# Shaping a nanobody interface against a sulfite reductase subunit

The target was the gamma subunit of dissimilatory-type sulfite reductase, and the binder was a 117-residue nanobody (VHH).

Target sequence: MATRTIAGKTVQVNDEGFMTNAAEWTREMAPELAQGEGIAELTPAHWKVIDFCRESASNLDGKSPTLRQITTGTGISTKELFALFPKGPAKKVAKISGLGKPEGCV

Starting design: QLQLVESGGGLVQAGGSLRLSCTASGSSFAMGWFRQGPGKEREFVAYILTKSGTTYYADSVKGRFTISRDNAKNTLYLQMNSLKSEDTAVYYCAAVYFSDGDIEMVWGKGTRVTVSS

Here is the predicted structure of the unmutated complex.
Amino acid sequence: MATRTIAGKTVQVNDEGFMTNAAEWTREMAPELAQGEGIAELTPAHWKVIDFCRESASNLDGKSPTLRQITTGTGISTKELFALFPKGPAKKVAKISGLGKPEGCV
Amino acid sequence: QLQLVESGGGLVQAGGSLRLSCTASGSSFAMGWFRQGPGKEREFVAYILTKSGTTYYADSVKGRFTISRDNAKNTLYLQMNSLKSEDTAVYYCAAVYFSDGDIEMVWGKGTRVTVSS
């Protein structure tokens, strides 16, 4: 376990860079986390995904939804998700949303 | 399984208004409206997160359609104003809920909206 400062607040992260306490996350952290994932700007489409993941995580033991769960729950296609979050959308969304690693994700 | 019942569809003249309703048999954490026009793929219309109340709209309906929800009644609404012929479609209510260890989306049977010129 390590700590990281994001938007001026100290939070705990694991060795893979996922936040370990979702209650520490604030909306103001998301743009900074996104830049660390190579995403310069969060559009309304990005926020639809982030907000869905945050709202669903309590039913997933604090883990972010899988890619399939995101497509099912938002109606956003896999192609569009890769456009929004290139190179591993499910992991990137989890990190940006301050949630745990998705189930079955390596 | 969560059950969804839509109502409020009908025939309306262009420029007119119509309000769709969808009652859910239980809780969900997101609900939305999708539509399928003649010979077209089903497309997203509007979406609402149940807890926060945050809404999202397709560009084609933004400013004309309003999604809302009565949390106490588990009822979703779509207020459709300034209707155009291209809004003619079967409108489907959808709900996203947690079931059997996974996230599921279920659909209503649909309600037909016809916009005449």

All structures were modelled, and every outcome is a prediction drawn from those models, not a measurement. Numbering runs sequentially along each chain, without an antibody scheme, and residues are the binder's unless labelled as the target's.

The starting design sat against a helical surface. Y47, L49, K51 and Y56 met target K48, D51 and E55, with Y47 also reaching target G73 and T74. F29, V96 and I103 gathered around target F52, while F98 lay against target N59 and L60. D102 paired with target R68, and M105 rested on target T72.

Each mutant was built on and compared with the incumbent, the best design so far.

## 1. Y56W and E104D

Y56 lay against target K48 and hydrogen-bonded to target D51, while E104 grazed target T72. The mutant came out behind in the prediction. W56 kept the lysine contact but lost the hydrogen bond, and D104 changed little. The missing hydroxyl was the likelier cause, though the mutations were not separated.

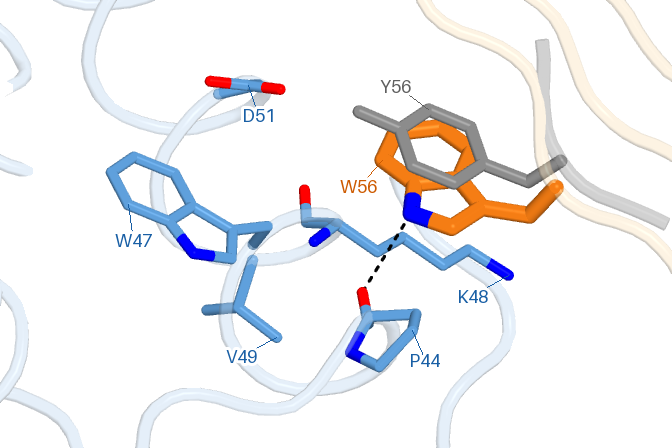
Y56W near target W47, K48 and D51, with the old side chain gray, the new one orange and target residues blue. Throughout, dashed lines are the polar contacts of just the one model drawn; some don't hold up in repeat predictions, and the text doesn't count them.

## 2. T54R and M105Q

T54 brushed target D51, and M105 rested on target T72. This pair came out far ahead and became the incumbent. R54 lay along target D51 and R27, despite sharing the latter's charge, and Q105 stayed on target T72. Broader contact at 54 or a polar amide beside the threonine could have helped.

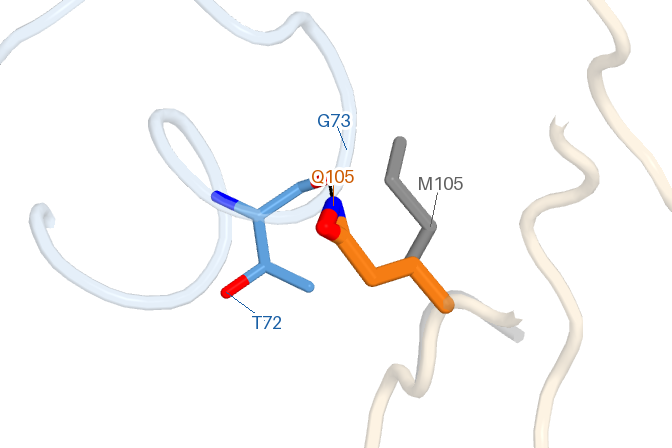
M105Q beside target T72 and G73.

## 3. Y56D and D102E

Y56 touched target K48 and hydrogen-bonded to target D51. D102 made a salt bridge with target R68 and a hydrogen bond to target Q69. The prediction put the mutant far behind. D56 gained a salt bridge to target K48 but lost target D51, and E102 gave up both bonds. The new ion pair apparently could not cover those losses.

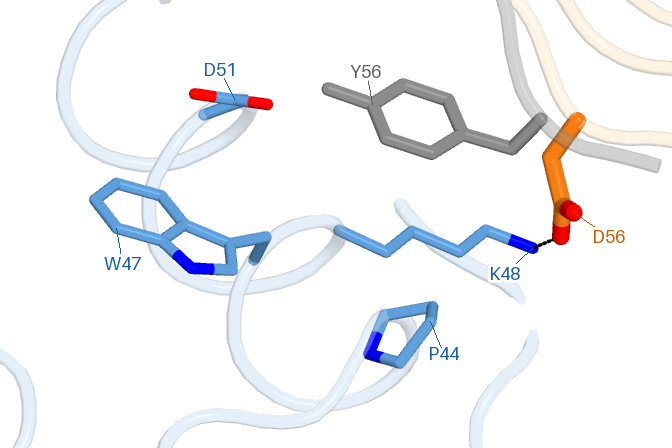
Y56D among target W47, K48 and D51.

## 4. V96T and F98Y

V96 touched target G73, and F98 lay across target S56, N59 and L60. The mutant fell far behind. Both new residues hydrogen-bonded to the target backbone, but Y98 kept only target N59, and Y47 lost its packing against target G73 and T74. The added bonds may have cost a close fit.

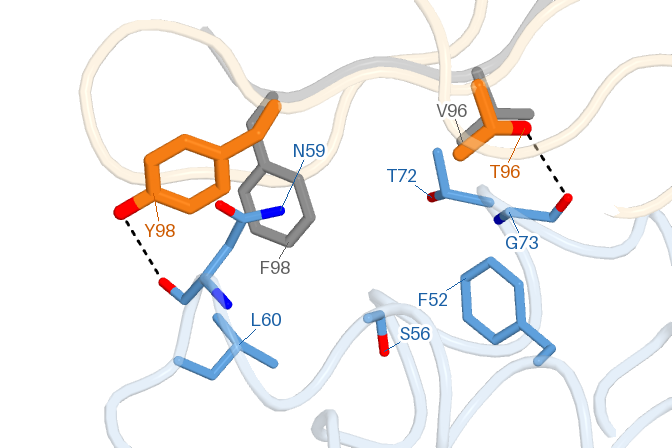
V96T and F98Y with target F52, N59 and G73.

## 5. D102Q

D102 bonded with target R68 and Q69. Its replacement came out about level, and the incumbent stayed. Q102 found no lasting partner, suggesting that the salt bridge added little overall, as often happens where water competes for charged groups.

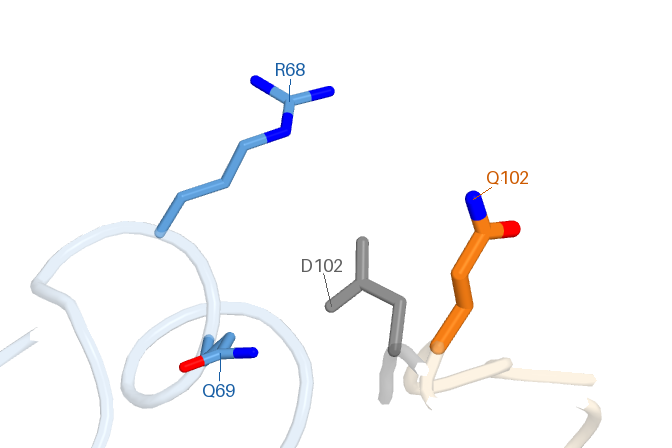
D102Q near target R68 and Q69.

## 6. S52N and R54W

S52 hydrogen-bonded to target E55 through both backbone and side chain, and R54 lay against target R27 and D51. The pair finished behind. Both new residues preserved these interactions, so the contacts did not explain the loss.

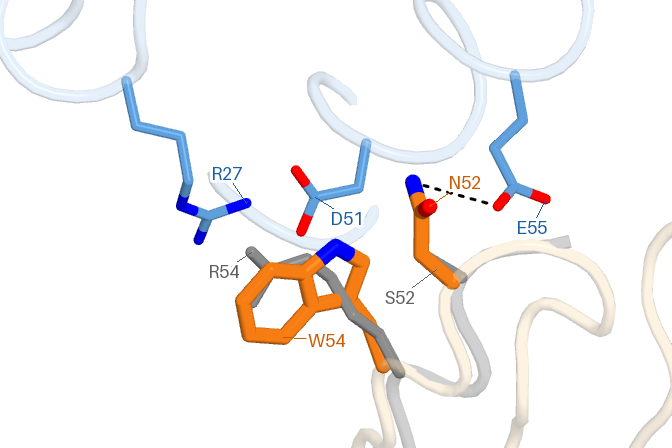
S52N and R54W beside target R27, D51 and E55.

## 7. D100N and E104S

D100 had no consistent partner, and E104 only skimmed target T72. The mutant came out ahead, and both mutations were carried forward. Contacts were essentially unchanged. Removing two negative charges may have suited a site containing target D51 and E55, but no direct contact showed this.

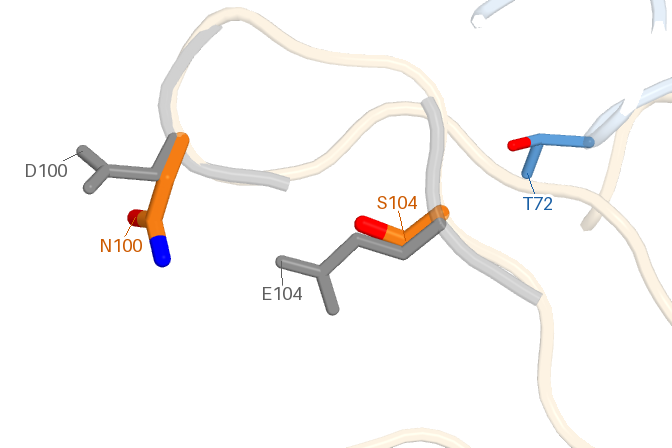
D100N and E104S with target T72.

## 8. L49N and S52Y

L49 nestled against target D51, F52 and E55, and S52 hydrogen-bonded to that glutamate. This mutant landed far behind. N49 traded its packing for a hydrogen bond to target E55, Y52 lost the serine's bonds, and Y47 loosened from target G73 and T74. Either mutation could have done the damage.

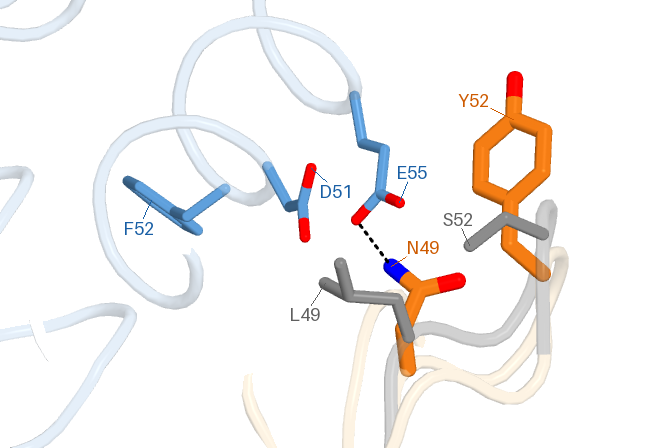
L49N and S52Y facing target D51, F52 and E55.

## 9. Y47D

Y47 spanned target K48, G73 and T74, hydrogen-bonding to the glycine's backbone. The prediction placed the mutant behind. D47 made only a salt bridge with target K48, and F44 lost contact with that lysine. A short carboxylate probably could not replace a ring that reached across two helices.

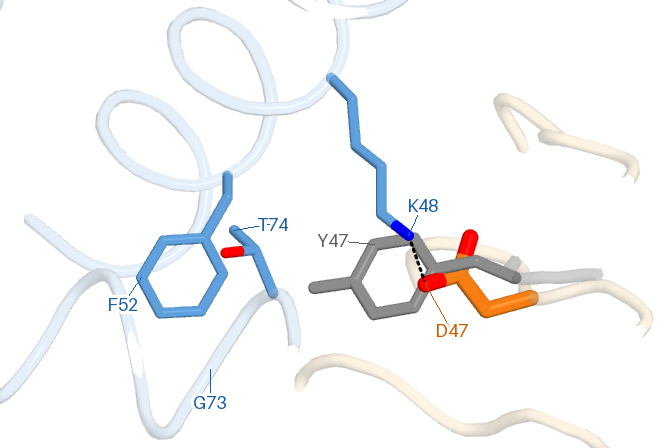
Y47D with target K48, G73 and T74.

## 10. S52R and Q105N

S52 hydrogen-bonded to target E55, and Q105 touched target T72. The result was roughly a tie, so neither mutation was kept. R52 scarcely reached the glutamate, whereas N105 added a hydrogen bond to the threonine's backbone. A loss and a gain may have cancelled, or both may have been small.

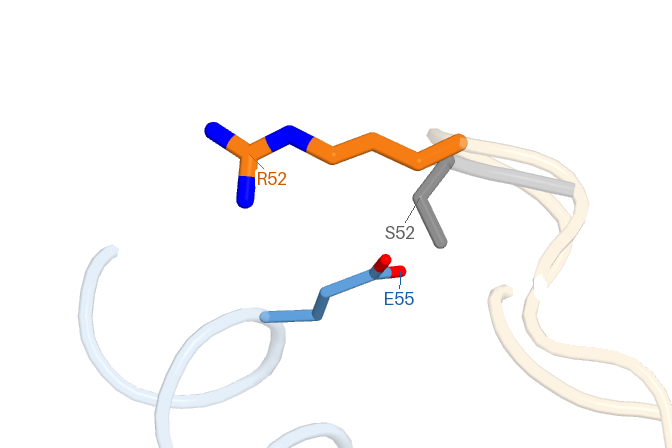
S52R beside target E55.

## 11. R54N and F98N

R54 leaned on target R27 and D51, and F98 on target N59. The mutant trailed far behind the incumbent. N54 hydrogen-bonded to target D51, while N98 bonded to the backbone of target N59 and touched target L60. These bonds seemed a poor exchange for the larger side chains' surface.

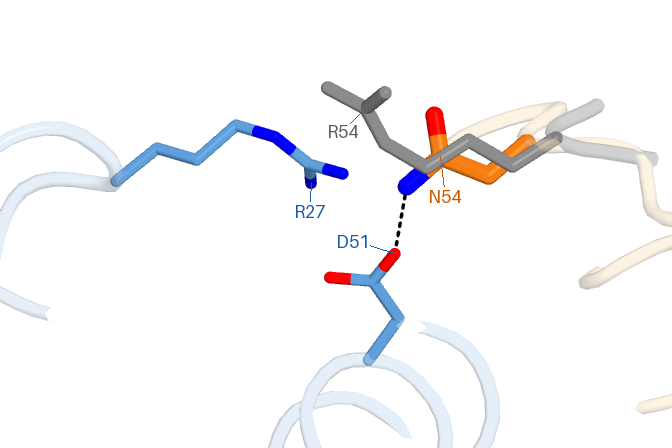
R54N near target R27 and D51.

## 12. L49H and S104L

L49 fitted against target D51, F52 and E55, while S104 grazed target T72. Together the mutations came out far behind. H49 hydrogen-bonded to target E55 but left target D51, and S52 lost its backbone bond. L104 remained marginal, so suspicion fell on position 49, where a polar replacement had again accompanied a large loss.

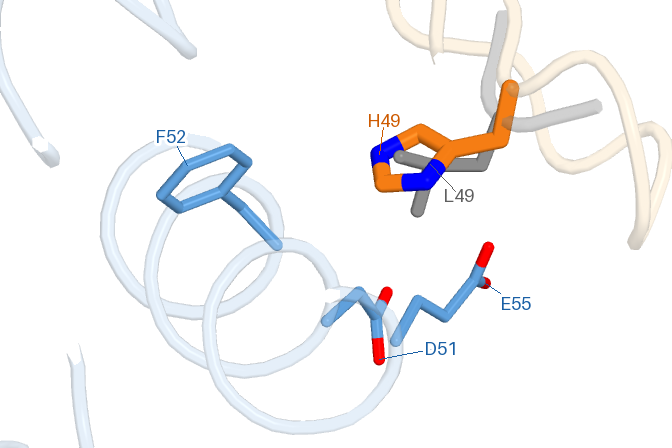
L49H against target D51, F52 and E55.

## 13. F29L

F29 contacted target F52 and S56. Leucine came out ahead in the prediction and joined the incumbent. L29 only brushed target S56 and N59, while the K51 backbone regained a hydrogen bond to target E55. The smaller side chain may have let the neighbouring loop settle.

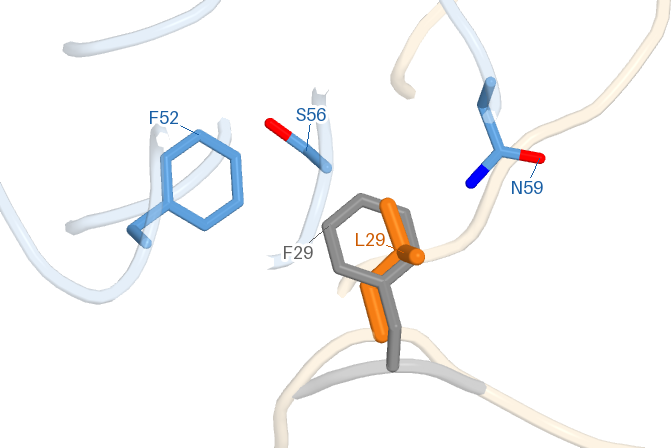
F29L near target F52, S56 and N59.

## 14. F98N

F98 rested on target N59. The mutant ended up behind. N98 still touched that residue, but I103 lost contact with target F52, suggesting that the ring helped position its own loop.

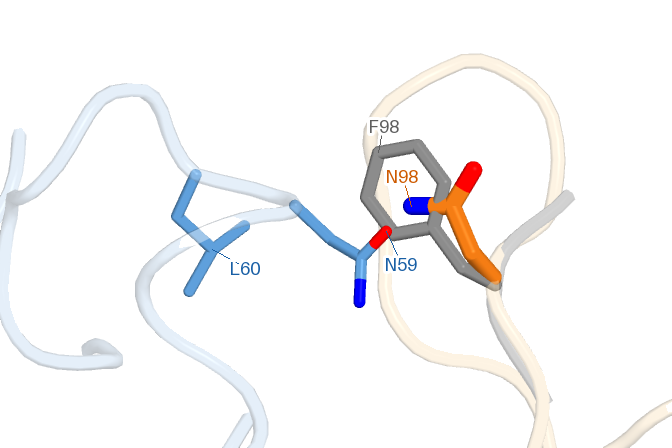
F98N beside target N59 and L60.

## 15. F98N and Q105L

F98 touched target N59, while Q105 lay on target T72 and hydrogen-bonded to its backbone. The pair came out far behind. N98 kept its contact, but L105 lost the hydrogen bond, and D102 released target R68 and Q69. Since F98N alone had cost less, Q105L probably added to the loss by removing the amide.

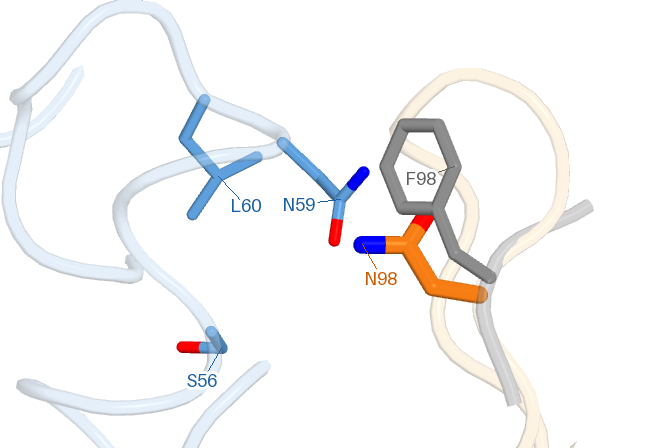
F98N with target S56, N59 and L60.

## 16. R54T and V96A

R54 lay against target R27 and D51, and V96 against target G73. The mutant ran about even, leaving the incumbent in place. T54 only brushed target D51, and A96 held the glycine contact. Unless alanine offset a loss, arginine was dispensable, which hinted that M105Q had mattered more in mutant 2.

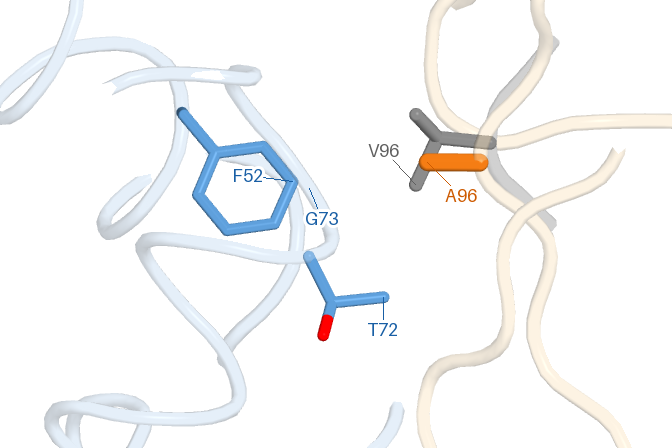
V96A near target F52, T72 and G73.

## 17. I103D

I103 sat against target F52 and Q69. Aspartate left the design far behind in the prediction. D103 kept the glutamine contact but lost the phenylalanine, probably because a charged group is costly to strip of water beside an aromatic ring.

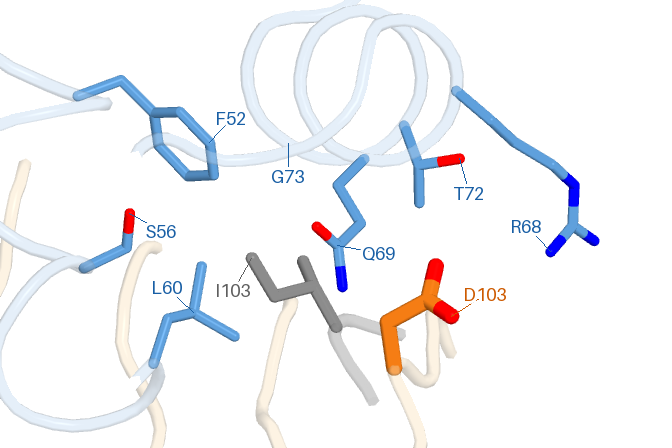
I103D among target F52, Q69 and T72.

## The final design

The best design was mutant 13, which carried F29L, T54R, D100N, E104S and M105Q. It came out far ahead of the start, with a confidently predicted interface.

Final sequence: QLQLVESGGGLVQAGGSLRLSCTASGSSLAMGWFRQGPGKEREFVAYILTKSGRTYYADSVKGRFTISRDNAKNTLYLQMNSLKSEDTAVYYCAAVYFSNGDISQVWGKGTRVTVSS

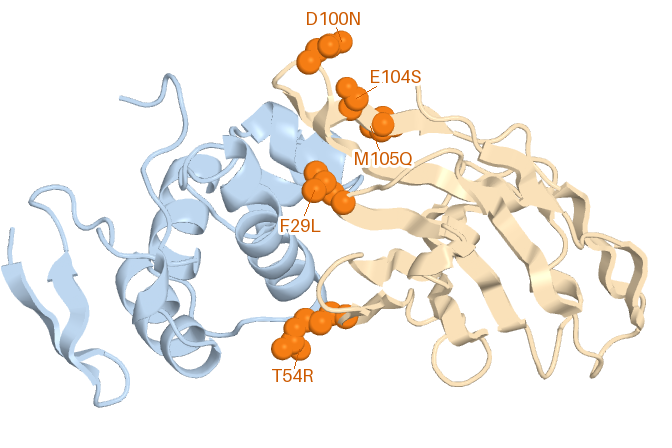
The final complex, with the target pale blue, the binder pale orange and side chains that differ from the start as orange spheres.

## What this target wants from a binder

The predictions favored hydrophobic side chains around target F52, supplied by L49 and I103, with leucine preferred over phenylalanine at 29. They favored tyrosines that both packed and hydrogen-bonded: Y47 between target K48 and G73, and probably Y56 at target K48 and D51. Phenylalanine suited position 98 beside target N59, and an amide appeared to suit 105 at target T72. The K51 backbone and S52 held target E55, and neutral residues at 100 and 104 were favored as a pair. D102, and perhaps R54, proved replaceable.

The main thing to avoid was trading packing for polarity. Mutants with aspartate at 47, 56 or 103, or more polar residues at 49 or 98, all came out behind in the prediction, even when they gained a hydrogen bond or salt bridge.